# Nanobody mutations against a bacterial NifU domain protein

The target is a bacterial NIF system FeS cluster assembly NifU C-terminal domain-containing protein.

Target sequence: MGSLPAGVAEELTGSVTERIEQLLTDHINPGLAAHGGYASLVEVSDDGVATVLMGGGCQGCSVSAVTLSEGIKRMILEAIPEVTDVVDATDHAAGTSPYYS

Starting nanobody, numbered sequentially rather than by an antibody scheme: QVQLQESGGGLVQAGGSLRLSCAASGSLSSINDMGWYRQAPGKEREFVATITSGGGTYYADSVKGRFTISRDNAKNTVYLQMNSLKPEDTAVYYCAVIDVSLTGTLSYDEYWGQGTQVTVSS

Computed backbone of the complex, before any changes:
């Protein structure tokens, strides 16, 4: 199964925001960069909802951004217990090759 | 390694219907999508429809209301029901699978079929 190993959560330090940023930098964005994409953290609400934005090639060309968004959400929820939900704020219709309505 | 086999293409009159199938062999992770793209002569490949492993469906505006995507997870097979076909739908239709791995760093693999021709005559 593709569950996130416990060692990844142990690498993360600091606040909820800081740990999410580290996870994006070290464990998410390297994989997205291979296809010209990235993900960034917009905010974390007081009740633990993290809002993420995807950009670059992830809005588009040949890869379903929805499935990548689900992978990102699962990594964050497994690594950071304070996060209760992850929301994708990406405007997929605004990308260079949008394929969502 | 995942291999994809499309079927169901052919020649059909405008207004007609076709059903495309794509069977995936091999192992997929729990986070994947299966979908369809098409390429007409002299044009770039374009998105048609995708269905996620959780059942979410997404369509290009040009096909909404006419095409329906579905999947059978037990068979690792995705289907595209194409109704009310138009000459503009003429293209090679490619099955694609995006399989997302979470072991360590997030990564994904793209798998593509060889394509099946759909030709809609007026």
């Amino acid at each position: 199964m593709g569950s996130l190993p416990a060692g990844v959560a142990e690498e993360l330090t600091g606040s909820v925001t800081e740990r999410i940023e580290q996870l994006l930098t070290d464990h998410i964005n390297p994989g997205l960069a291979a296809h010209g994409g990235y993900a960034s953290l917009v905010e974390v609400s007081d009740d633990g909802v993290a809002t993420v934005l995807m950009g670059g090639g992830c809005q588009g060309c040949s890869v379903s951004a929805v499935t990548l968004s689900e992978g990102i959400k699962r990594m964050i929820l497994e690594a950071i217990p304070e996060v209760t939900d992850v929301v994708d704020a990406t405007d997929h219709a605004a990308g260079t090759s949008p394929y969502y309505s | 390694q995942v291999q994809l086999q499309e079927s169901g293409g052919g020649l059909v009159q405008a207004g007609g219907s076709l059903r495309l199938s794509c069977a995936a062999s091999g192992s997929l992770s729990s986070i994947n999508d299966m979908g369809w793209y098409r390429q007409a002569p002299g044009k770039e490949r374009e998105f048609v429809a995708t269905i996620t492993s959780g059942g979410g469906t997404y369509y290009a505006d040009s096909v909404k209301g006419r095409f329906t995507i579905s999947r059978d997870n037990a068979k690792n097979t995705v289907y595209l029901q194409m109704n009310s076909l138009k000459p503009e739908d003429t293209a090679v239709y490619y099955c694609a699978v995006i399989d997302v791995s979470l072991t360590g760093t997030l990564s994904y693999d793209e798998y593509w079929g060889q394509g099946t021709q759909v030709t809609v005559s007026s």

Every structure and binding outcome here is a computed prediction, with no experimental measurement behind it.

## Trial 1: T52M

Predicted binding to the target deteriorates after T52M. Thr52, in the binder's CDR2, only brushes target Val66 and Thr67. With methionine there, the complex cannot be modelled reliably, so the new contacts are unknown. The longer side chain may need more room than this spot offers. The starting design remains the parent sequence, on which the next mutations are made.

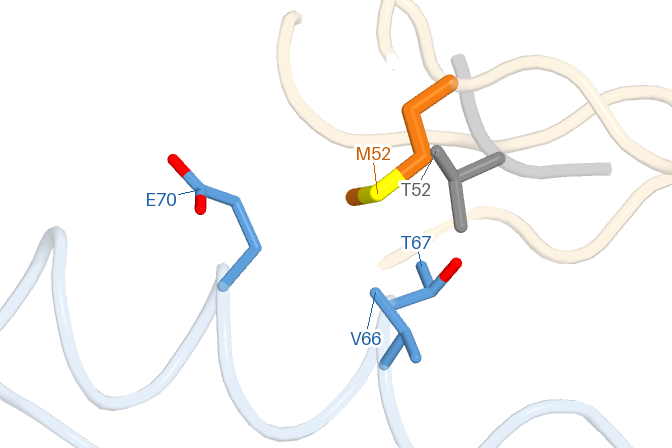
T52M beside target Val66, Thr67 and Glu70, with the old side chain gray, the new one orange and target residues blue. Only one of the repeated predictions is pictured each time, with dashes for its possible hydrogen bonds; the description keeps to bonds found in a majority of the models.

## Trial 2: G104A+Y108Q

If you make G104A+Y108Q, predicted binding goes down. In CDR3, Gly104 grazes target Leu4, Pro5, His27 and Met75, while Tyr108 hydrogen-bonds to target His35 and rests against it, Val63 and Leu68. The variant has no dependable placement and is dropped. Losing the aromatic ring is a plausible cause, though the alanine could contribute.

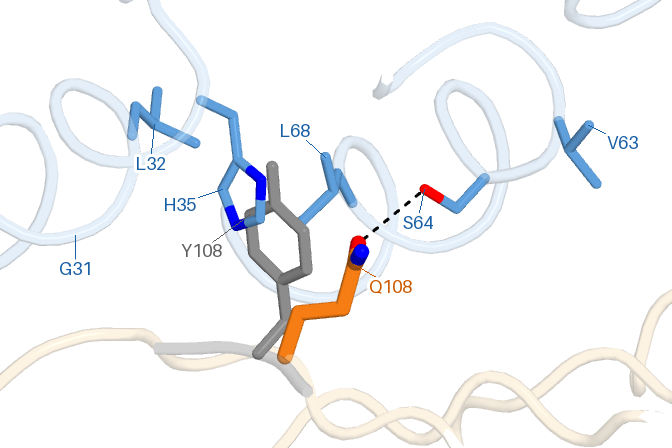
Y108Q near target His35, Val63 and Leu68.

## Trial 3: S30R+D33Y+V100T

As a result of S30R+D33Y+V100T, much predicted affinity is lost. In CDR1, Ser30 hydrogen-bonds to target Arg74, and Asp33 to target Ser64 and Thr67. CDR3's Val100 also leans on that threonine. No trustworthy complex emerges, and the parent sequence stands. Arginine could repel target Arg74, tyrosine could crowd a polar site, and threonine offers less nonpolar surface, but these effects cannot be separated.

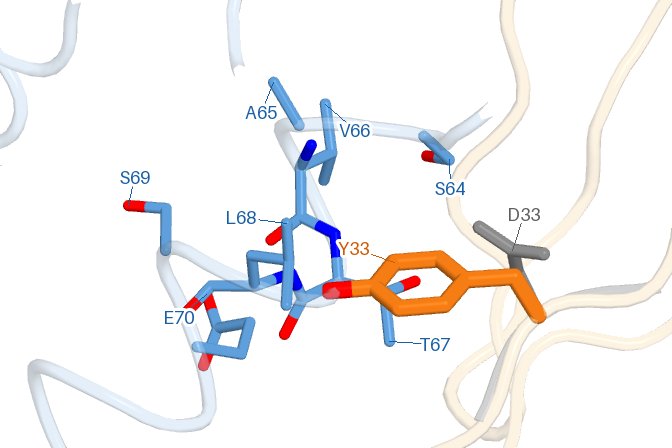
D33Y, overlaid on the parent sequence's pose, near target Ser64 and Thr67.

## Trial 4: I98L

For I98L, the affinity prediction is essentially flat. Ile98 in CDR3 lies against target Val63, and leucine keeps that contact while reaching target Ser64 and Thr67. The site seems to accept either hydrophobic isomer, and touching more residues brings no evident advantage. Ile98 stays.

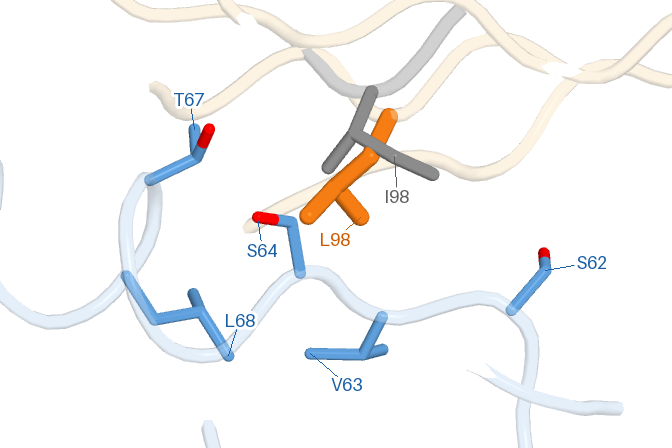
I98L beside target Val63, Ser64 and Thr67.

## Trial 5: I31W+T50H

Incorporating I31W+T50H is expected to reduce affinity. Ile31 in CDR1 rests on target Arg74, and Thr50 in CDR2 just reaches target Ser64. Both become larger, rigid rings, and the binder's position becomes uncertain. Crowding at either site could explain this, and neither mutation is kept.

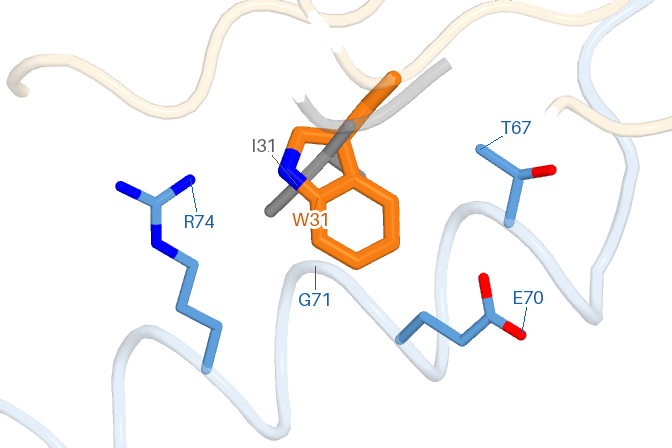
I31W near target Thr67, Glu70 and Arg74.

## Trial 6: I31D+D33L+G104D

Modelled binding deteriorates after I31D+D33L+G104D. Leucine cannot reproduce the side-chain hydrogen bonds from binder Asp33 to target Ser64 and Thr67. The new aspartates replace a hydrophobic contact with target Arg74 and put charge near target Leu4 and Met75, where shedding water could be costly. Without a reliable structure these remain inferences, and the parent sequence is unchanged.

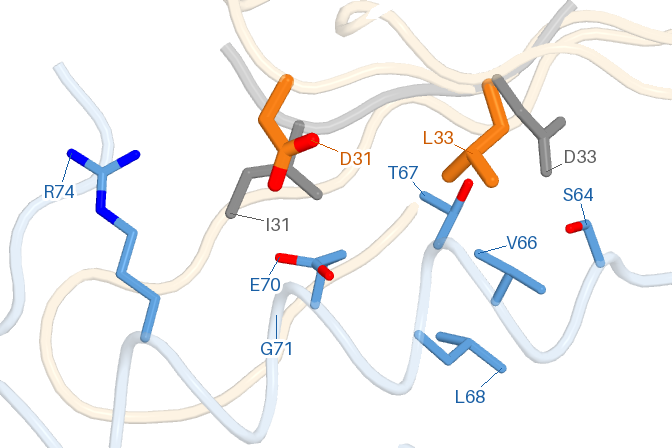
I31D+D33L, overlaid on the parent sequence's pose, near target Ser64, Thr67 and Arg74.

## Trial 7: N32Y+Y59R

If you make N32Y+Y59R, predicted binding stays about where it was. CDR1 position 32 skims target Thr67 with either side chain. In CDR2, Tyr59 has no consistent partner, and arginine only grazes target Tyr99. Binder Gly104 gains a backbone hydrogen bond to target His27 without evident benefit. Both mutated side chains appear peripheral, and neither is carried forward.

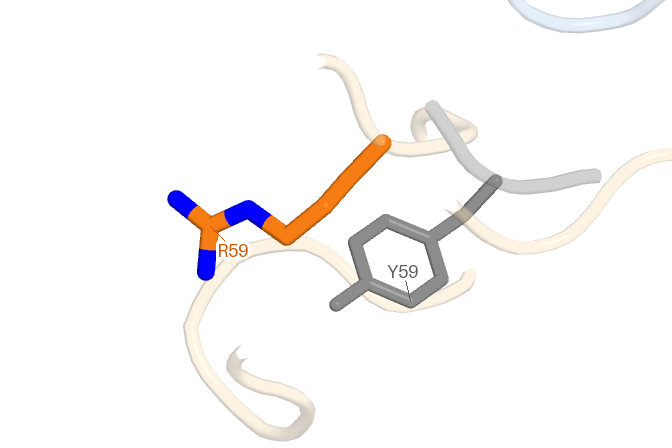
Y59R, with no target residue close enough to draw.

## Trial 8: D33I+T52Y

As a result of D33I+T52Y, predicted affinity is lost. Isoleucine removes the carboxylate through which binder Asp33 engages target Ser64 and Thr67, while tyrosine adds bulk near target Val66. The variant finds no convincing binding arrangement and is discarded. Either mutation could be responsible, and the result fits the crowding suggested by T52M.

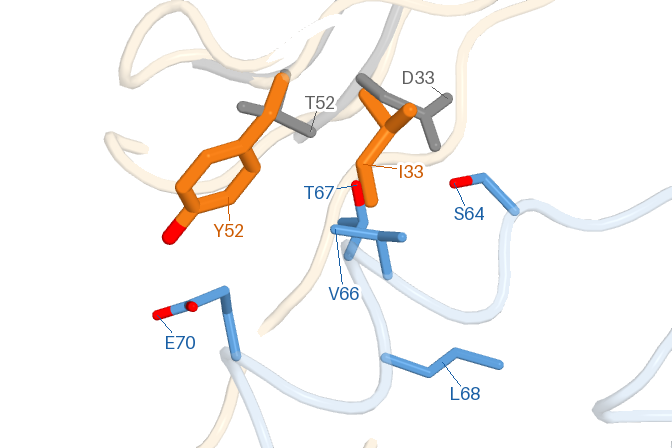
D33I+T52Y, overlaid on the parent sequence's pose, near target Ser64, Val66 and Thr67.

## Trial 9: Y108N

For Y108N, the affinity prediction points down. The new complex is too uncertain to interpret, but this single mutation shows that binder Tyr108 matters in its own right, so it stays. Asparagine can hydrogen-bond, yet like glutamine it probably cannot replace a broad ring spanning target His35, Val63 and Leu68.

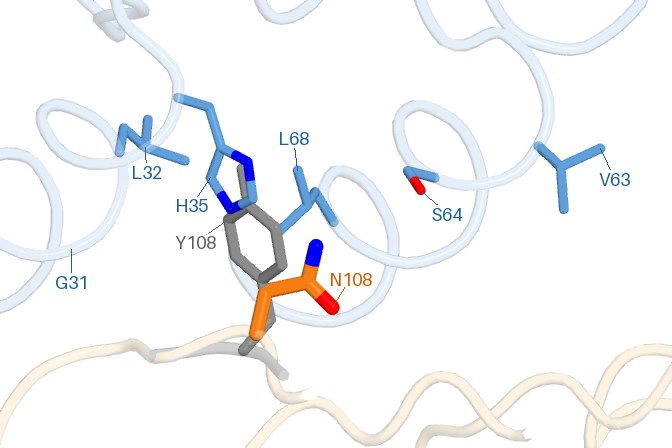
Y108N near target His35, Val63 and Leu68.

## Trial 10: G104H+T105Q+E110M

Incorporating G104H+T105Q+E110M is predicted to reduce affinity. In CDR3, Gly104 sits near target Pro5, Thr105 lies against target His27, and Glu110 meets target Val63. The variant cannot be placed with confidence and is set aside. Enlarging two adjacent residues might disturb the loop's fit, but the contacts do not identify a cause.

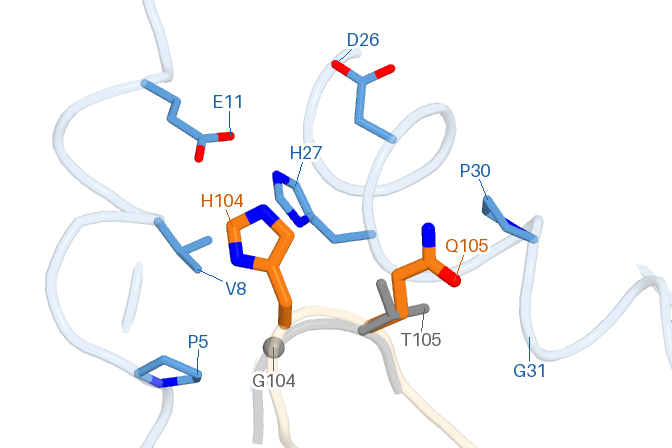
G104H+T105Q near target Pro5, Val8, Asp26 and His27.

## Trial 11: I31D+D33L+L106F

Computed binding deteriorates after I31D+D33L+L106F. Leu106 in CDR3 nestles among target Ile28, Leu32, Gly71, Ile72 and Met75, and its backbone hydrogen-bonds to that of target His27. Phenylalanine may fit this hydrophobic pocket poorly, though no dependable structure shows it. The two CDR1 mutations also appear in trial 6 and could explain the loss themselves. None is kept.

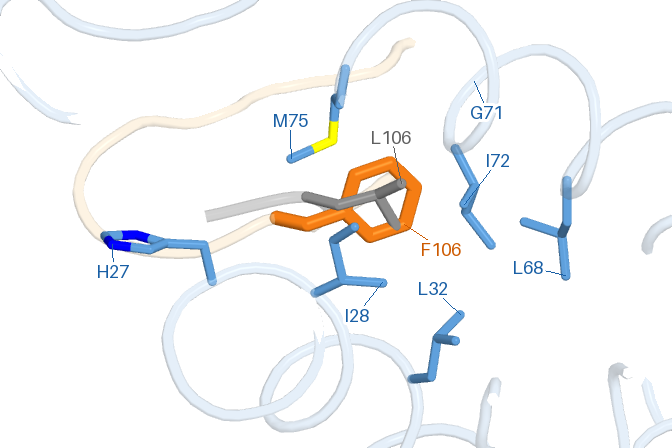
L106F among target Ile28, Leu32, Ile72 and Met75.

## Trial 12: G104T+T105H

If you make G104T+T105H, predicted binding goes up. Where binder Gly104 made only glancing contact, threonine settles against target Pro5 and Val8 and makes a backbone hydrogen bond to target His27. Binder His105 still touches that histidine and adds a hydrogen bond to the backbone of target Asp26, while binder Leu102 loses contact with target Gly2.

A small branched side chain at 104 may fill space that glycine leaves empty, but the gain belongs to the pair. Both enter the parent sequence.

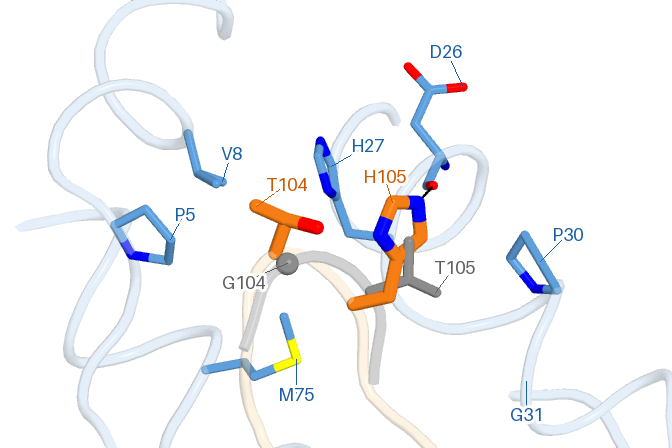
G104T+T105H beside target Pro5, Val8, Asp26 and His27.

## Trial 13: L102Y

As a result of L102Y, predicted affinity is gained. Leu102 in CDR3 touches target Gly71 and Arg74. Tyrosine spans from Gly2, Ser3 and Leu4 in the target's N-terminal loop to its helical Arg74, Met75 and Glu78, hydrogen-bonding to Glu78 and the Gly2 backbone. Elsewhere, binder Val100 picks up target Leu68, and binder Leu106 loses target Ile72.

A broad ring tipped with a hydroxyl likely suits this mix of nonpolar surface and polar partners. Tyr102 joins the parent sequence.

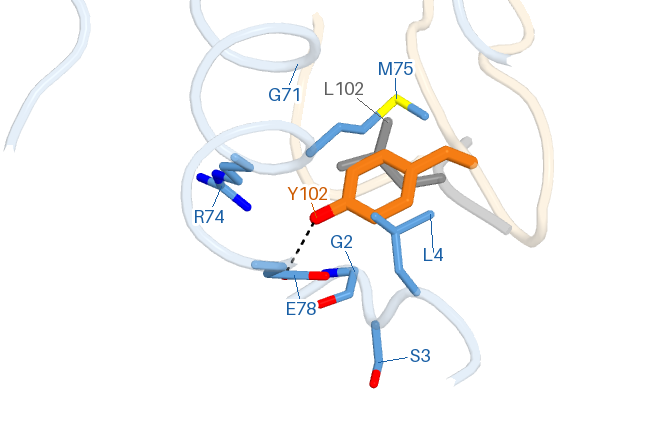
L102Y among target Gly2, Leu4, Arg74, Met75 and Glu78.

## Trial 14: N32D+Y102T+E110F

For N32D+Y102T+E110F, the affinity prediction falls sharply, and no reliable complex forms in the model. Threonine is probably too short to replace binder Tyr102 between the target's N-terminus and Glu78. The added charge near target Thr67, or the ring replacing binder Glu110 beside target Val63, may also hurt. The parent sequence stands.

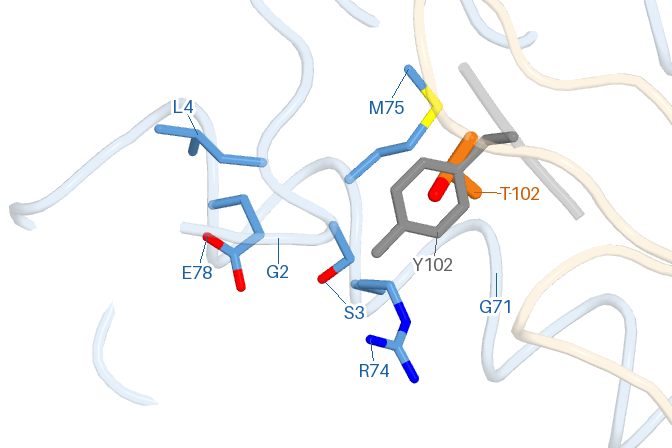
Y102T near target Gly2, Arg74 and Glu78.

## Trial 15: Y108D

Incorporating Y108D is expected to reduce affinity greatly. In this parent sequence, Tyr108 lies against target His35 and Leu68 and makes a backbone hydrogen bond to the histidine. Aspartate leaves the binding geometry unresolved and is rejected. As with Y108N, the lost ring is the likely problem, perhaps compounded by charge beside a leucine.

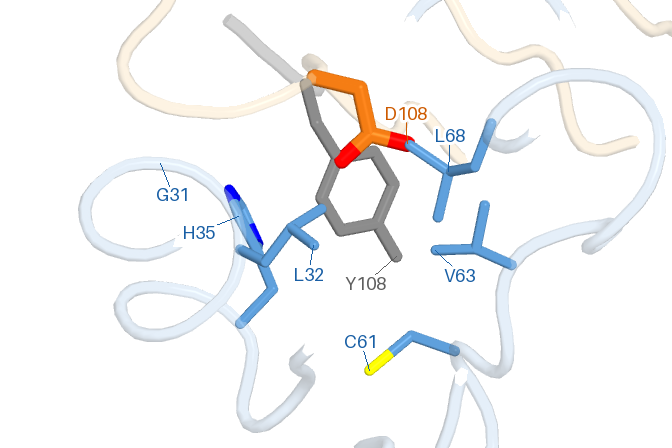
Y108D, overlaid on the parent sequence's pose, near target Leu32, His35 and Leu68.

## Trial 16: Y58I+I98V+H105T

Predicted binding improves after Y58I+I98V+H105T. Ile58 in CDR2 keeps tyrosine's contact with target Val66, and binder Val98 touches target Thr67 as well as Val63. The restored Thr105 gives up the hydrogen bond to target Asp26 and only skims that helix. Binder Ser30 gains target Met1, while binder Ile31 loses target Thr67 and binder Asp33 loses its bond to target Ser64.

These exchanges do not clearly explain the gain, although smaller side chains might let the binder seat better. All three mutations enter the parent sequence.

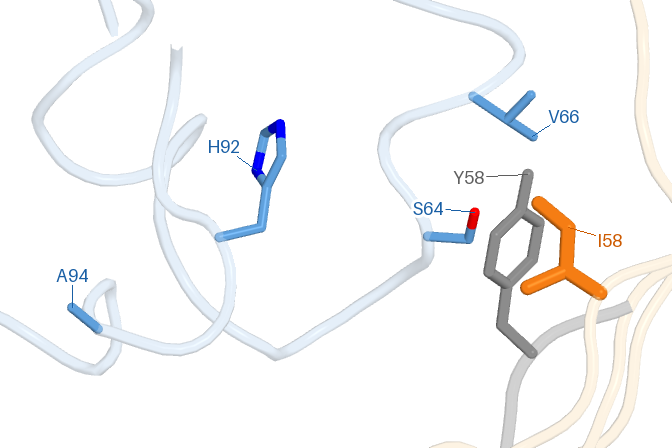
Y58I near target Ser64, Val66, His92 and Ala94.

## Trial 17: Y102L+T104G

If you make Y102L+T104G, predicted binding goes down steeply. Binder Leu102 touches target Gly71, Arg74 and Met75 but gives up the N-terminal loop and the Glu78 hydrogen bond. Binder Gly104 loses threonine's snug fit with target Pro5 and Val8 and its bond to His27. Contacts shift elsewhere too, with binder Ile58 leaving target Val66. Holding the target's N-terminal region therefore appears valuable, though each reversion's share is unknown. Neither is kept.

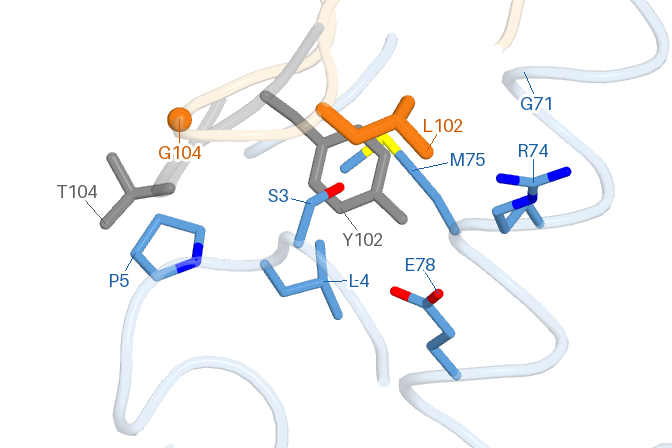
Y102L+T104G near target Leu4, Pro5, Met75 and Glu78.

## Trial 18: T50I

As a result of T50I, a great deal of predicted affinity is lost. Binder Thr50 lightly touches target Ser64 and Val66, whereas isoleucine presses on target Val63. Binder Ile58 and Ser30 lose target Val66 and Met1, respectively, although binder Ile31 regains target Thr67 and Tyr102 bonds to the target's Gly2 backbone. The larger, nonpolar side chain may shift the binder's seating, but the contacts do not explain so large a drop. Thr50 stays.

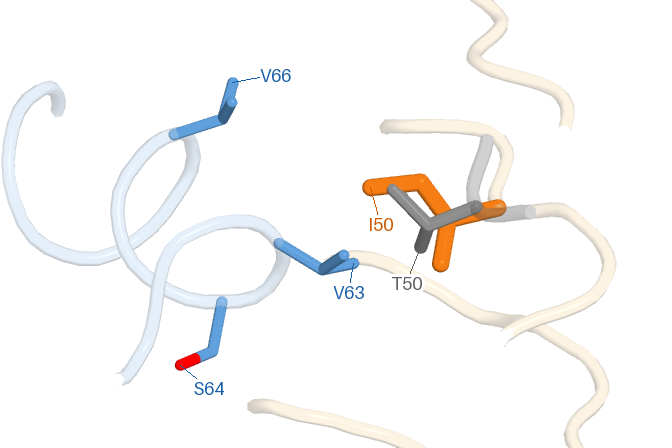
T50I beside target Val63, Ser64 and Val66.

## Trial 19: D33N+Y102L

For D33N+Y102L, the affinity prediction is far down. Binder Asn33 still hydrogen-bonds to target Thr67 and adds a bond to the Val63 backbone. Binder Leu102 loses target Ser3, Leu4 and Glu78. Despite some new contacts elsewhere, binder Val100 also loses target Leu68, Thr104 loses target Val8, and Tyr108 loses its bond to target His35. Trial 13 makes the missing tyrosine the likelier cause, though D33N may contribute. The parent sequence is retained.

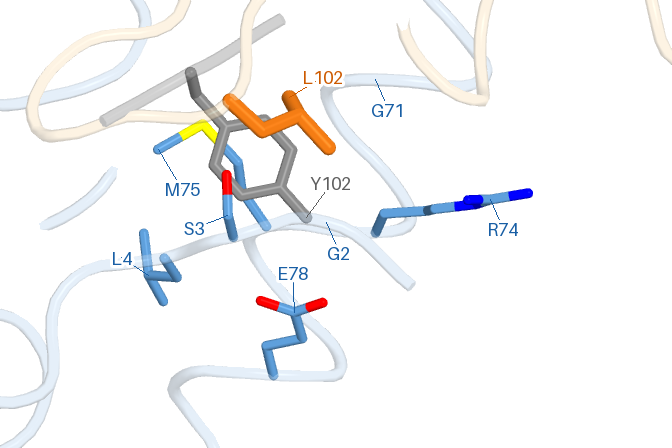
Y102L near target Gly2, Arg74, Met75 and Glu78.

## The best design and what the target wants

The best design comes from trial 16 and is predicted to bind far better than the start, with a confidently modelled interface. It carries Y58I+I98V+L102Y+G104T, position 105 having returned to threonine.

Final sequence: QVQLQESGGGLVQAGGSLRLSCAASGSLSSINDMGWYRQAPGKEREFVATITSGGGTIYADSVKGRFTISRDNAKNTVYLQMNSLKPEDTAVYYCAVVDVSYTTTLSYDEYWGQGTQVTVSS

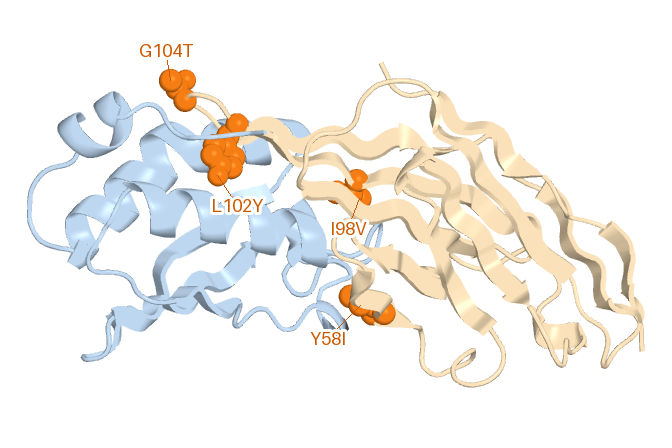
The whole final complex, with the target pale blue, the binder pale orange and side chains that differ from the start as orange spheres.

The predictions favor an interface carried mainly by CDR3. Single mutations give the firmest support to two binder tyrosines: Tyr102 bridges the target's N-terminal loop and the helix bearing Glu78, and Tyr108 covers target His35 and Leu68. Between them, binder Thr104 fits against target Pro5 and Val8, and binder Leu106 fills a hydrophobic pocket, both making backbone hydrogen bonds to target His27. Neither of those two positions is tested alone.

Around target Val63, Val66 and Thr67, the predictions favor compact binder residues: aliphatic side chains at 58, 98 and 100, threonines at 50 and 52, and a hydrogen-bonding aspartate at 33. The support for 33, 58 and 100 comes only from contacts and combined mutations.

The predictions argue against shortening binder Tyr102, replacing Tyr108 with a smaller polar or charged residue, and adding bulk at 50 or 52. More tentatively, they disfavor hydrophobic replacements for binder Asp33.